A methionine on a β-strand of the target, a lipocalin-like domain-containing protein from Cytophagales, lies among hydrophobic side chains, with acidic residues nearby. The binder facing it is a nanobody.

Target sequence: MKRTFNTPLHYLASLLLLLSMFTYACGSKEGKVEGVNMLYGTESKMWKTRREEDASGDKVKQSSEQKQEELRFFANGQYVMTSPTESVNGKYTFDQAAKKITLTPDNGNTANTFDVVTLTDDRLTLRSPSGAELQLEAE

Starting nanobody: EVQLVESGGGLVQAGGSLRLFCAASGFTVSRYSFAWLRQAPGKRREWVALINVGGSTKYADSVKDRFTISRDNAKNTVSLQMNSLKPEDTAIYFCARLMMLIDDLWGQGTQVTVSS

This is the structural model for those sequences.
């Protein structure tokens, strides 16, 4: 071994430091995931983008159009997504145990499944398969 | 009426290159995030590449360093440059506009076939 000091001990100490740094980074992305009724409140709830992050955790710039996008969940299992130019309706399912939400548009587009990172009465964070995060806030 | 139309697909030998185009009408590509997705025969559709409004990109591991997504605001297009193509890249490729990271608009797709 190239190190002249108790080589196994140095490796163990270095590994522990790396593990600590990894656990801190992982913990920064965890959040509460409450029940599905937080998505829709009483009958429906509207969500707007507070922040988008790419897969590296860096803030993604939002256009003026993107800042006007709205996502509304309904108690009956429907969602509506609107922008200045479009409105898309669909159905959603929420897997509480897996912490996943699947959105299936009515227009025939492919269903989208997200990890639910955070769900409270006023915060919803979705992670896409690409690793990008969408941090939404309730109206 | 908003629309996306993919083009540029075709038959190419392994190791070759191909460039796909996605033409948008009824809206401006500079204001949205886009993804390329692909669906091979008998497989689920998978994302391939993403470009956000700020120009940051992300790629699936299987295509990283070989594919490049880009946006041309003057032509109102999004494109996918595909280099070092492999037979496993054979698929129908779809361009999708994203609203809140959800593909809300996509085209009919363009076939890419990579022969060995």
């Amino acid at each position: 071994m190239k190190r002249t000091f108790n080589t196994p001990l140095h490796y163990l100490a270095s590994l522990l430091l790396l593990l600590s740094m990894f656990t801190y980074a992982c913990g920064s992305k965890e959040g509460k995931v409450e029940g599905v009724n937080m998505l829709y409140g009483t009958e429906s709830k509207m969500w707007k983008t507070r922040r988008e992050e790419d897969a590296s955790g860096d803030k993604v710039k939002q256009s003026s159009e993107q800042k006007q996008e709205e996502l509304r969940f309904f108690a009956n299992g429907q969602y509506v997504m609107t922008s200045p130019t479009e409105s898309v309706n669909g159905k959603y399912t929420f897997d509480q145990a897996a912490k996943k939400i699947t959105l299936t548009p009515d227009n025939g587009n492919t269903a989208n499944t997200f990890d639910v990172v955070t769900l409270t009465d006023d915060r919803l964070t979705l992670r896409s398969p690409s690793g990008a995060e969408l941090q939404l806030e309730a109206e | 009426e908003v629309q996306l139309v993919e083009s540029g697909g075709g038959l190419v030998q392994a190791g070759g290159s191909l460039r796909l185009f996605c033409a948008a009408s009824g809206f401006t590509v500079s204001r949205y995030s886009f993804a390329w997705l692909r669906q091979a025969p008998g497989k689920r559709r998978e994302w391939v590449a993403l470009i956000n409004v700020g120009g940051s990109t992300k790629y699936a591991d299987s295509v990283k360093d070989r594919f490049t997504i880009s946006r041309d605001n003057a032509k109102n297009t999004v494109s996918l440059q595909m280099n070092s193509l492999k037979p496993e890249d054979t698929a129908i490729y779809f361009c999708a506009r994203l609203m809140m990271l959800i593909d809300d608009l996509w085209g009919q797709g363009t076939q890419v076939t990579v022969s060995s």

All structures and outcomes here come from prediction, not measurement, and real binding may differ. Numbering is sequential along each chain and follows no antibody scheme.

At the start, the binder's CDR3 residues M99 to I102 cover that methionine, M81, and target L71, F114 and L134, while CDR1 and CDR2 meet the target between A55 and Q66. Each variant is made from the best design so far, the parent, and compared with it.

Q: What does R31→S/G54→Q do in CDR1 and CDR2?

A: The modelled interface improves, and this becomes the parent. Serine trades arginine's salt bridge with target E65 for a hydrogen bond and keeps the backbone bond to target S63. Where glycine had no steady contact, glutamine lies against target V60 and K61 and hydrogen-bonds to the K61 backbone. That added reach plausibly helps, though either edit could be responsible.

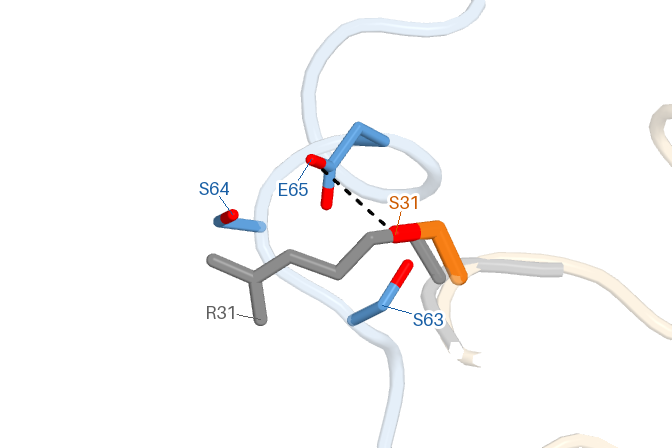
R31→S, with the old side chain in gray, the new in orange, and target S63, S64 and E65 in blue. The close-ups each come from a single predicted structure, whose polar contacts are dashed; the text counts only contacts that most of the models share.

Q: How does N52→G/S56→A, shortening two CDR2 residues, fare?

A: It ranks far worse, so the parent stays. Glycine loses asparagine's contact with target V60, and alanine gives up serine's faint touch on target D54. Binder Q54 also leaves V60, and binder S31 and M100 lose backbone hydrogen bonds. A more flexible CDR2 may loosen the wider fit.

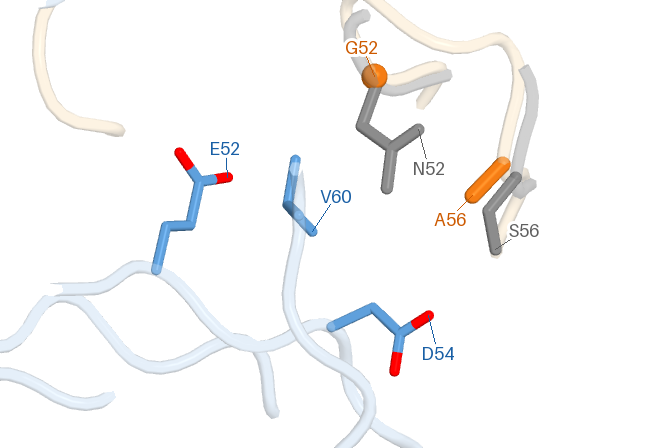
N52→G/S56→A beside target E52, D54 and V60.

Q: What about S31→R/Q54→L?

A: The pair is predicted to impair binding and is dropped. Arginine recovers the salt bridge with target E65, but the backbone bond to target S63 disappears. Leucine touches target K61 and S63, yet its side chain cannot replace glutamine's hydrogen bond. The restored charge pair apparently does not cover these losses.

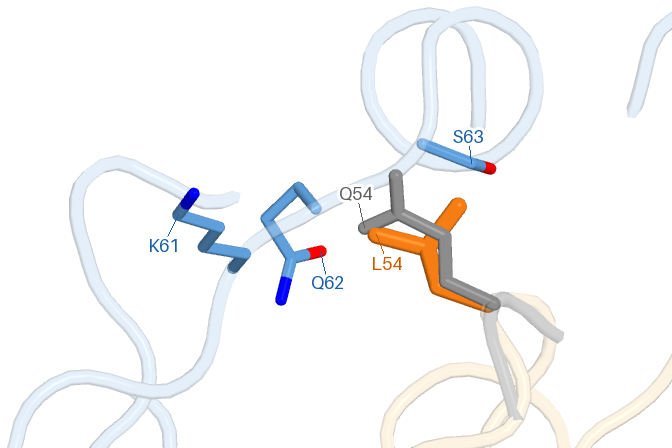
Q54→L near target K61, Q62 and S63, with the old binder laid onto the new pose.

Q: What follows from S33→I/R97→D, in CDR1 and CDR3?

A: The variant ranks far worse and is discarded. It cannot be placed reliably on the target, so only the parent's contacts offer clues. There, S33 grazes target E52 and Q66, and R97 forms a salt bridge with target E86. Aspartate could repel E86, and isoleucine could crowd a polar spot.

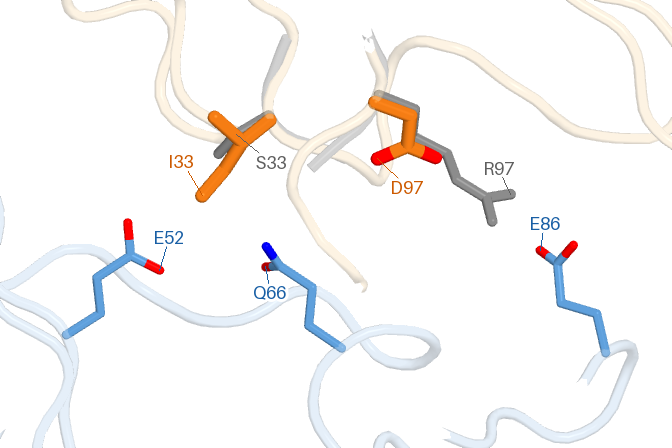
S33→I/R97→D laid onto the parent's pose, near target E52, Q66 and E86.

Q: Where does K58→R/D104→W, in CDR2 and CDR3, land?

A: It ranks about level with the parent, which stays. Arginine keeps lysine's contact with target A55 and adds a hydrogen bond to the backbone of target S130. Tryptophan removes a negative charge near target E86 and rests on E86 and V88. These contacts look favorable and do not explain the absence of a gain.

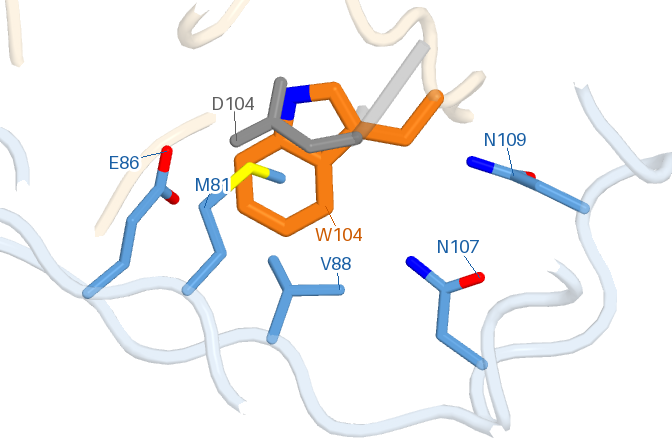
D104→W with target M81, E86, V88, N107 and N109.

Q: How does the interface respond to Y32→N/K58→L?

A: In the model it deteriorates sharply, and neither edit is kept. Tyrosine in CDR1 only brushes target E65 and E69, but with asparagine there, neighboring S31 also loses its hold on E65. Leucine retains contact with target A55 and adds the acidic D54, a poor partner for a hydrocarbon. The aromatic ring may support CDR1 more than its direct contacts suggest.

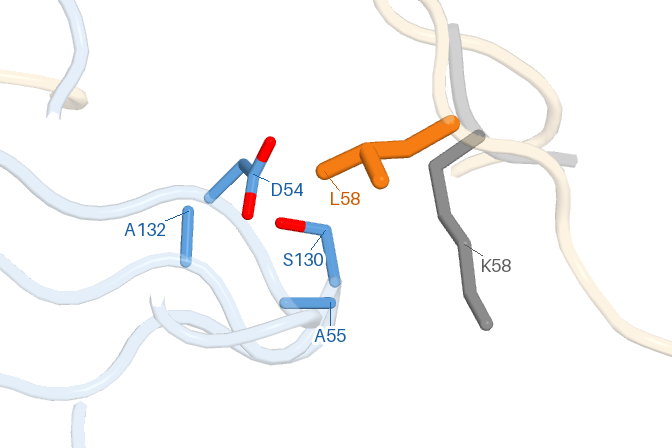
K58→L with target D54, A55, S130 and A132.

Q: And K58→N/D104→H?

A: This pair is predicted to improve binding and is carried forward. Asparagine touches target A55 and hydrogen-bonds to the S130 backbone. Histidine replaces aspartate's like-charge encounter with target E86 by a hydrogen bond, and sits against target M81 and V88. The arginine and tryptophan pair also reached S130 and removed the charge, so the difference may lie in smaller side chains or histidine's hydrogen bond.

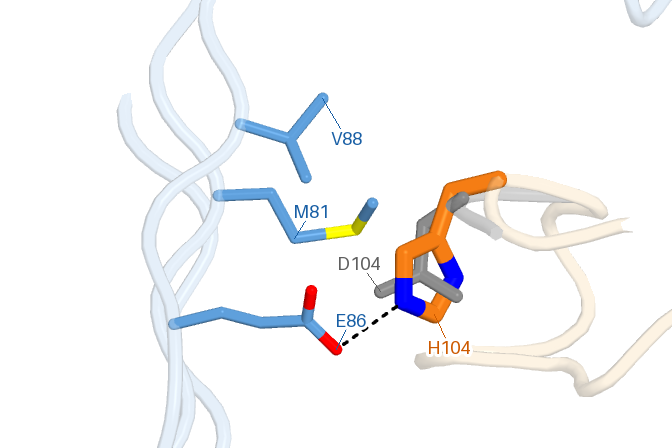
D104→H beside target M81, E86 and V88.

Q: What happens in the middle of CDR3 with M100→W/I102→L?

A: It ranks worse, leaving the parent in place. Tryptophan keeps methionine's partners and adds target W47, M81 and L136, while leucine adds target Y79 and L103. However, the backbone bond from position 100 to target E69 gives way to a side-chain bond, and binder D103 loses its backbone bond to target N112. The new shapes may displace the loop despite touching more surface.

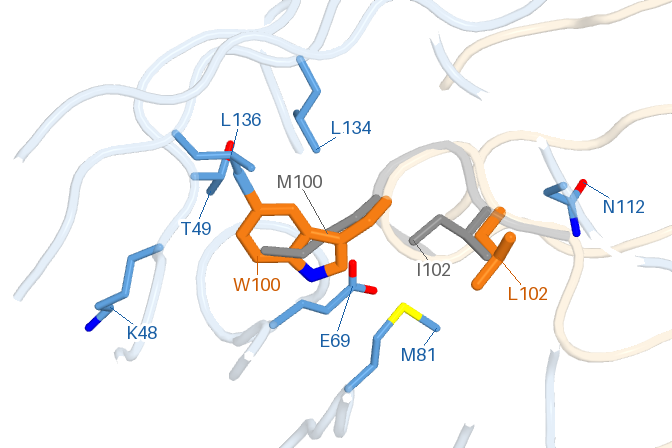
M100→W/I102→L among target residues including K48, E69, M81, N112 and L134.

Q: What comes of S56→E/L101→I?

A: The modelled interface deteriorates, and both edits are left behind. Glutamate puts a negative charge close to target D54, which serine only skimmed, and binder N58 loses contact with target A55. Isoleucine extends leucine's contact with target A132 to E52, F114 and L134. Repulsion is a reasonable suspect, although isoleucine's branching near the backbone could also matter.

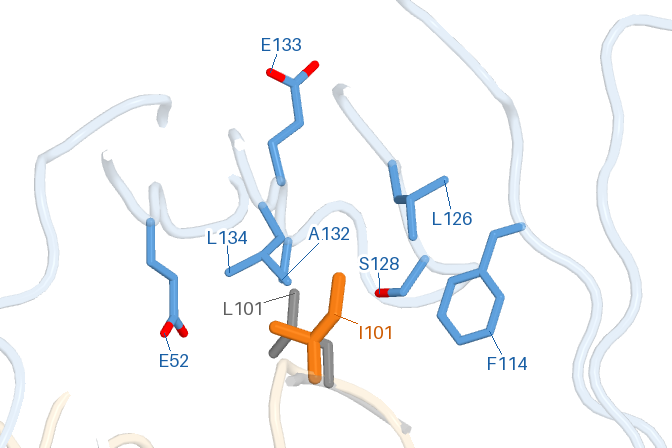
L101→I with target residues including E52, F114, A132 and L134.

Q: How does Y32→V/L101→P compare?

A: It ranks far worse and is set aside. Valine only grazes target E65, where tyrosine sat firmly. Proline touches target L134 instead of A132 and restricts the CDR3 backbone. Binder R97 gains polar contacts with target E65, S83 and T85, which suggests the loops have rearranged without finding a better fit.

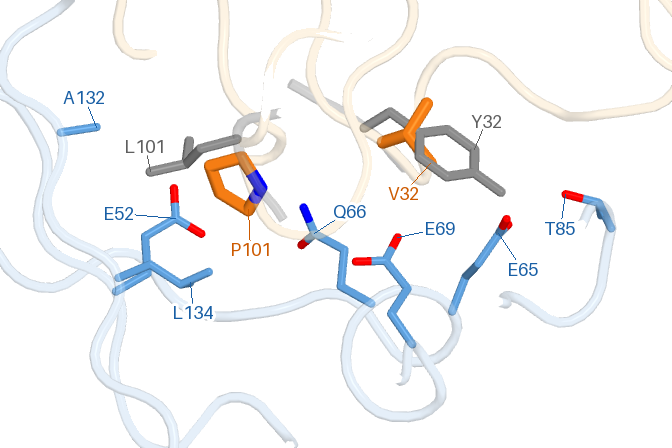
Y32→V/L101→P with target residues including E65, Q66, A132 and L134.

Q: What is the effect of R97→I/L101→F, both in CDR3?

A: Binding is predicted to be impaired, so the parent stands. Isoleucine gives up the salt bridge with target E86 and finds no replacement. Phenylalanine spreads from target A132 onto residues including F114, S128 and L134, but binder W47 and L50 lose touch with target P129 and S130, respectively. The ring may push that edge away, though its effect is not isolated.

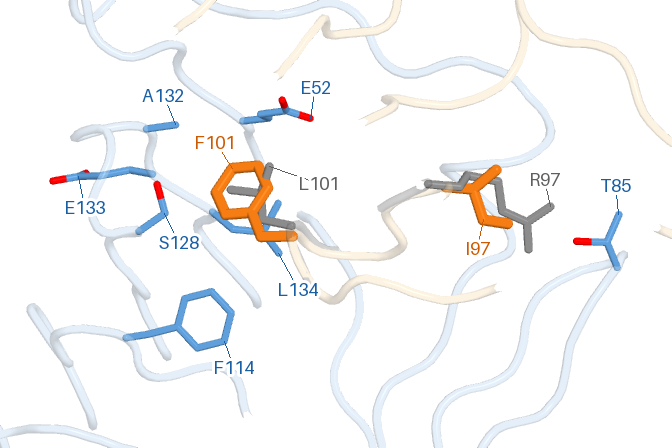
R97→I/L101→F with target residues including T85, F114, S128 and L134.

Q: Suppose the edits are S56→R/R97→H?

A: The variant ranks better and becomes the parent. In place of serine's faint contact, arginine forms a salt bridge with target D54 and a hydrogen bond to the K59 backbone. Histidine hardly reaches target E86, so the old salt bridge there is dispensable in this combination. Binder M100 also gains contact with target M81 and L136. Matching the charge of D54 is a likely contributor, consistent with the earlier glutamate result.

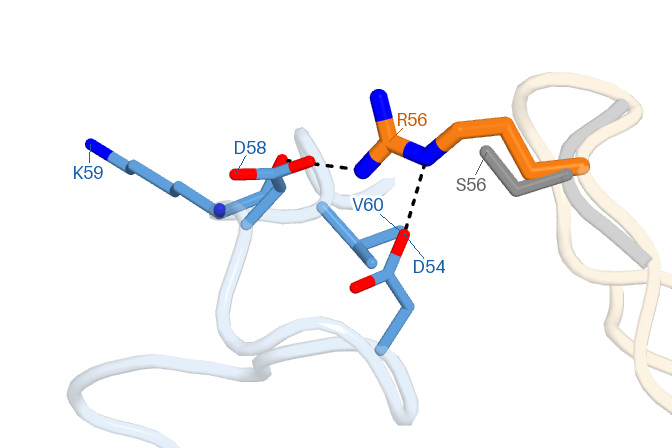
S56→R beside target D54, D58, K59 and V60.

Q: What does V53→K/R56→V, moving a positive charge within CDR2, produce?

A: The modelled interface deteriorates greatly, and the parent is retained. Lysine scarcely meets target Q66, against which V53 rested. Valine at 56 touches target D54 but can make neither of arginine's polar bonds. Binder S31 also lets go of target S63 and E65, so the disturbance seems to spread into CDR1.

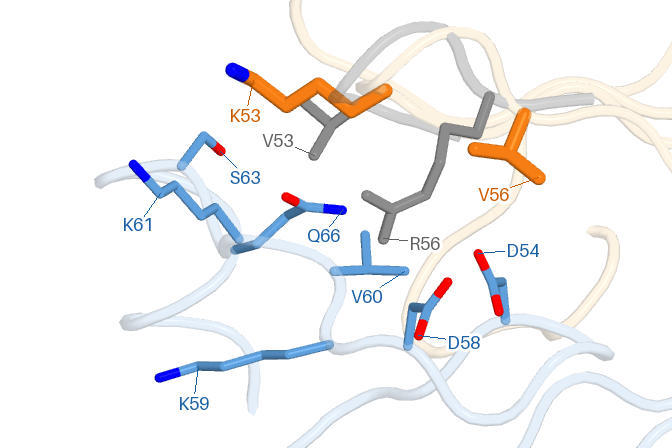
V53→K/R56→V with target residues including D54, K59, S63 and Q66.

Q: How does V53→T/D103→P turn out?

A: The ranking is essentially unchanged, and the edits are not adopted. Threonine exchanges valine's contact with target Q66 for a hydrogen bond to the K61 backbone. Proline in CDR3 loses the backbone bond to target N112 but still lies against it. Gains and losses may cancel.

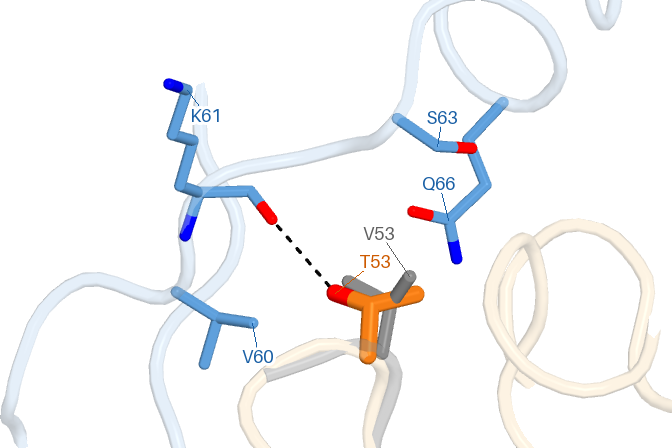
V53→T near target V60, K61, S63 and Q66.

Q: What about two valines, N52→V/I102→V?

A: They are predicted to impair binding severely and are not kept. Valine at 52 still touches target V60, while the shorter side chain at 102 keeps target M81, N112 and F114 but loses P105. Such modest changes do not fully explain so large a drop. Asparagine may help shape CDR2, or the missing methyl group at 102 may leave a gap.

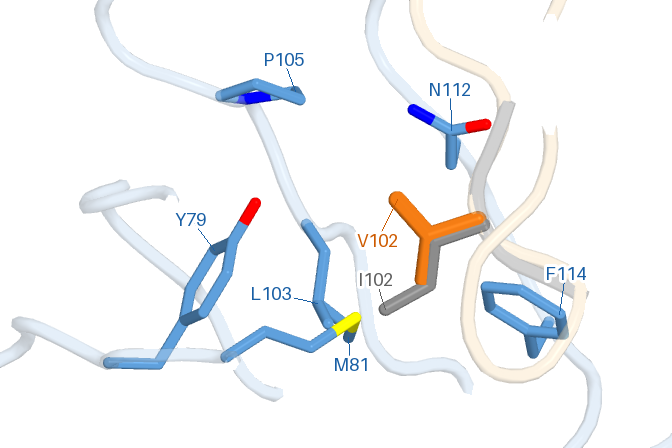
I102→V among target Y79, M81, L103, P105, N112 and F114.

The best design overall carries R31→S/G54→Q/S56→R/K58→N/R97→H/D104→H. It ranks far better than the start, and its interface is predicted with confidence.

Final nanobody: EVQLVESGGGLVQAGGSLRLFCAASGFTVSSYSFAWLRQAPGKRREWVALINVQGRTNYADSVKDRFTISRDNAKNTVSLQMNSLKPEDTAIYFCAHLMMLIDHLWGQGTQVTVSS

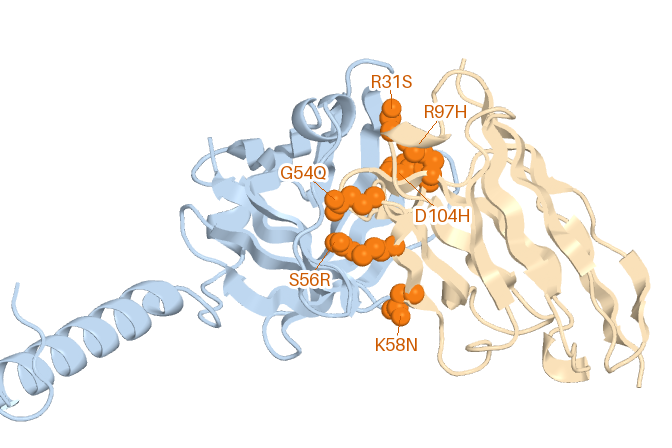
The final complex, with the target pale blue, the binder pale orange and side chains that differ from the start as orange spheres.

What does this target want from a binder? The predictions favor a hydrophobic CDR3 core, M99, M100, L101 and I102, over target L71, M81, F114 and L134, with backbone hydrogen bonds to target E69 and N112. Around it they favor polar side chains: S31 for target E65, Q54 for the K61 backbone, a positive R56 for D54, and N58 for the S130 backbone. Histidines at 97 and 104 sit near target E86 and V88, respectively.

Because edits came in pairs, these individual preferences remain inferences. With that caution, the predictions favor keeping binder Y32 and N52, avoiding negative charges opposite target D54 and E86, and avoiding large aromatics, proline or shorter side chains in the CDR3 core, even where a replacement touches more of the target.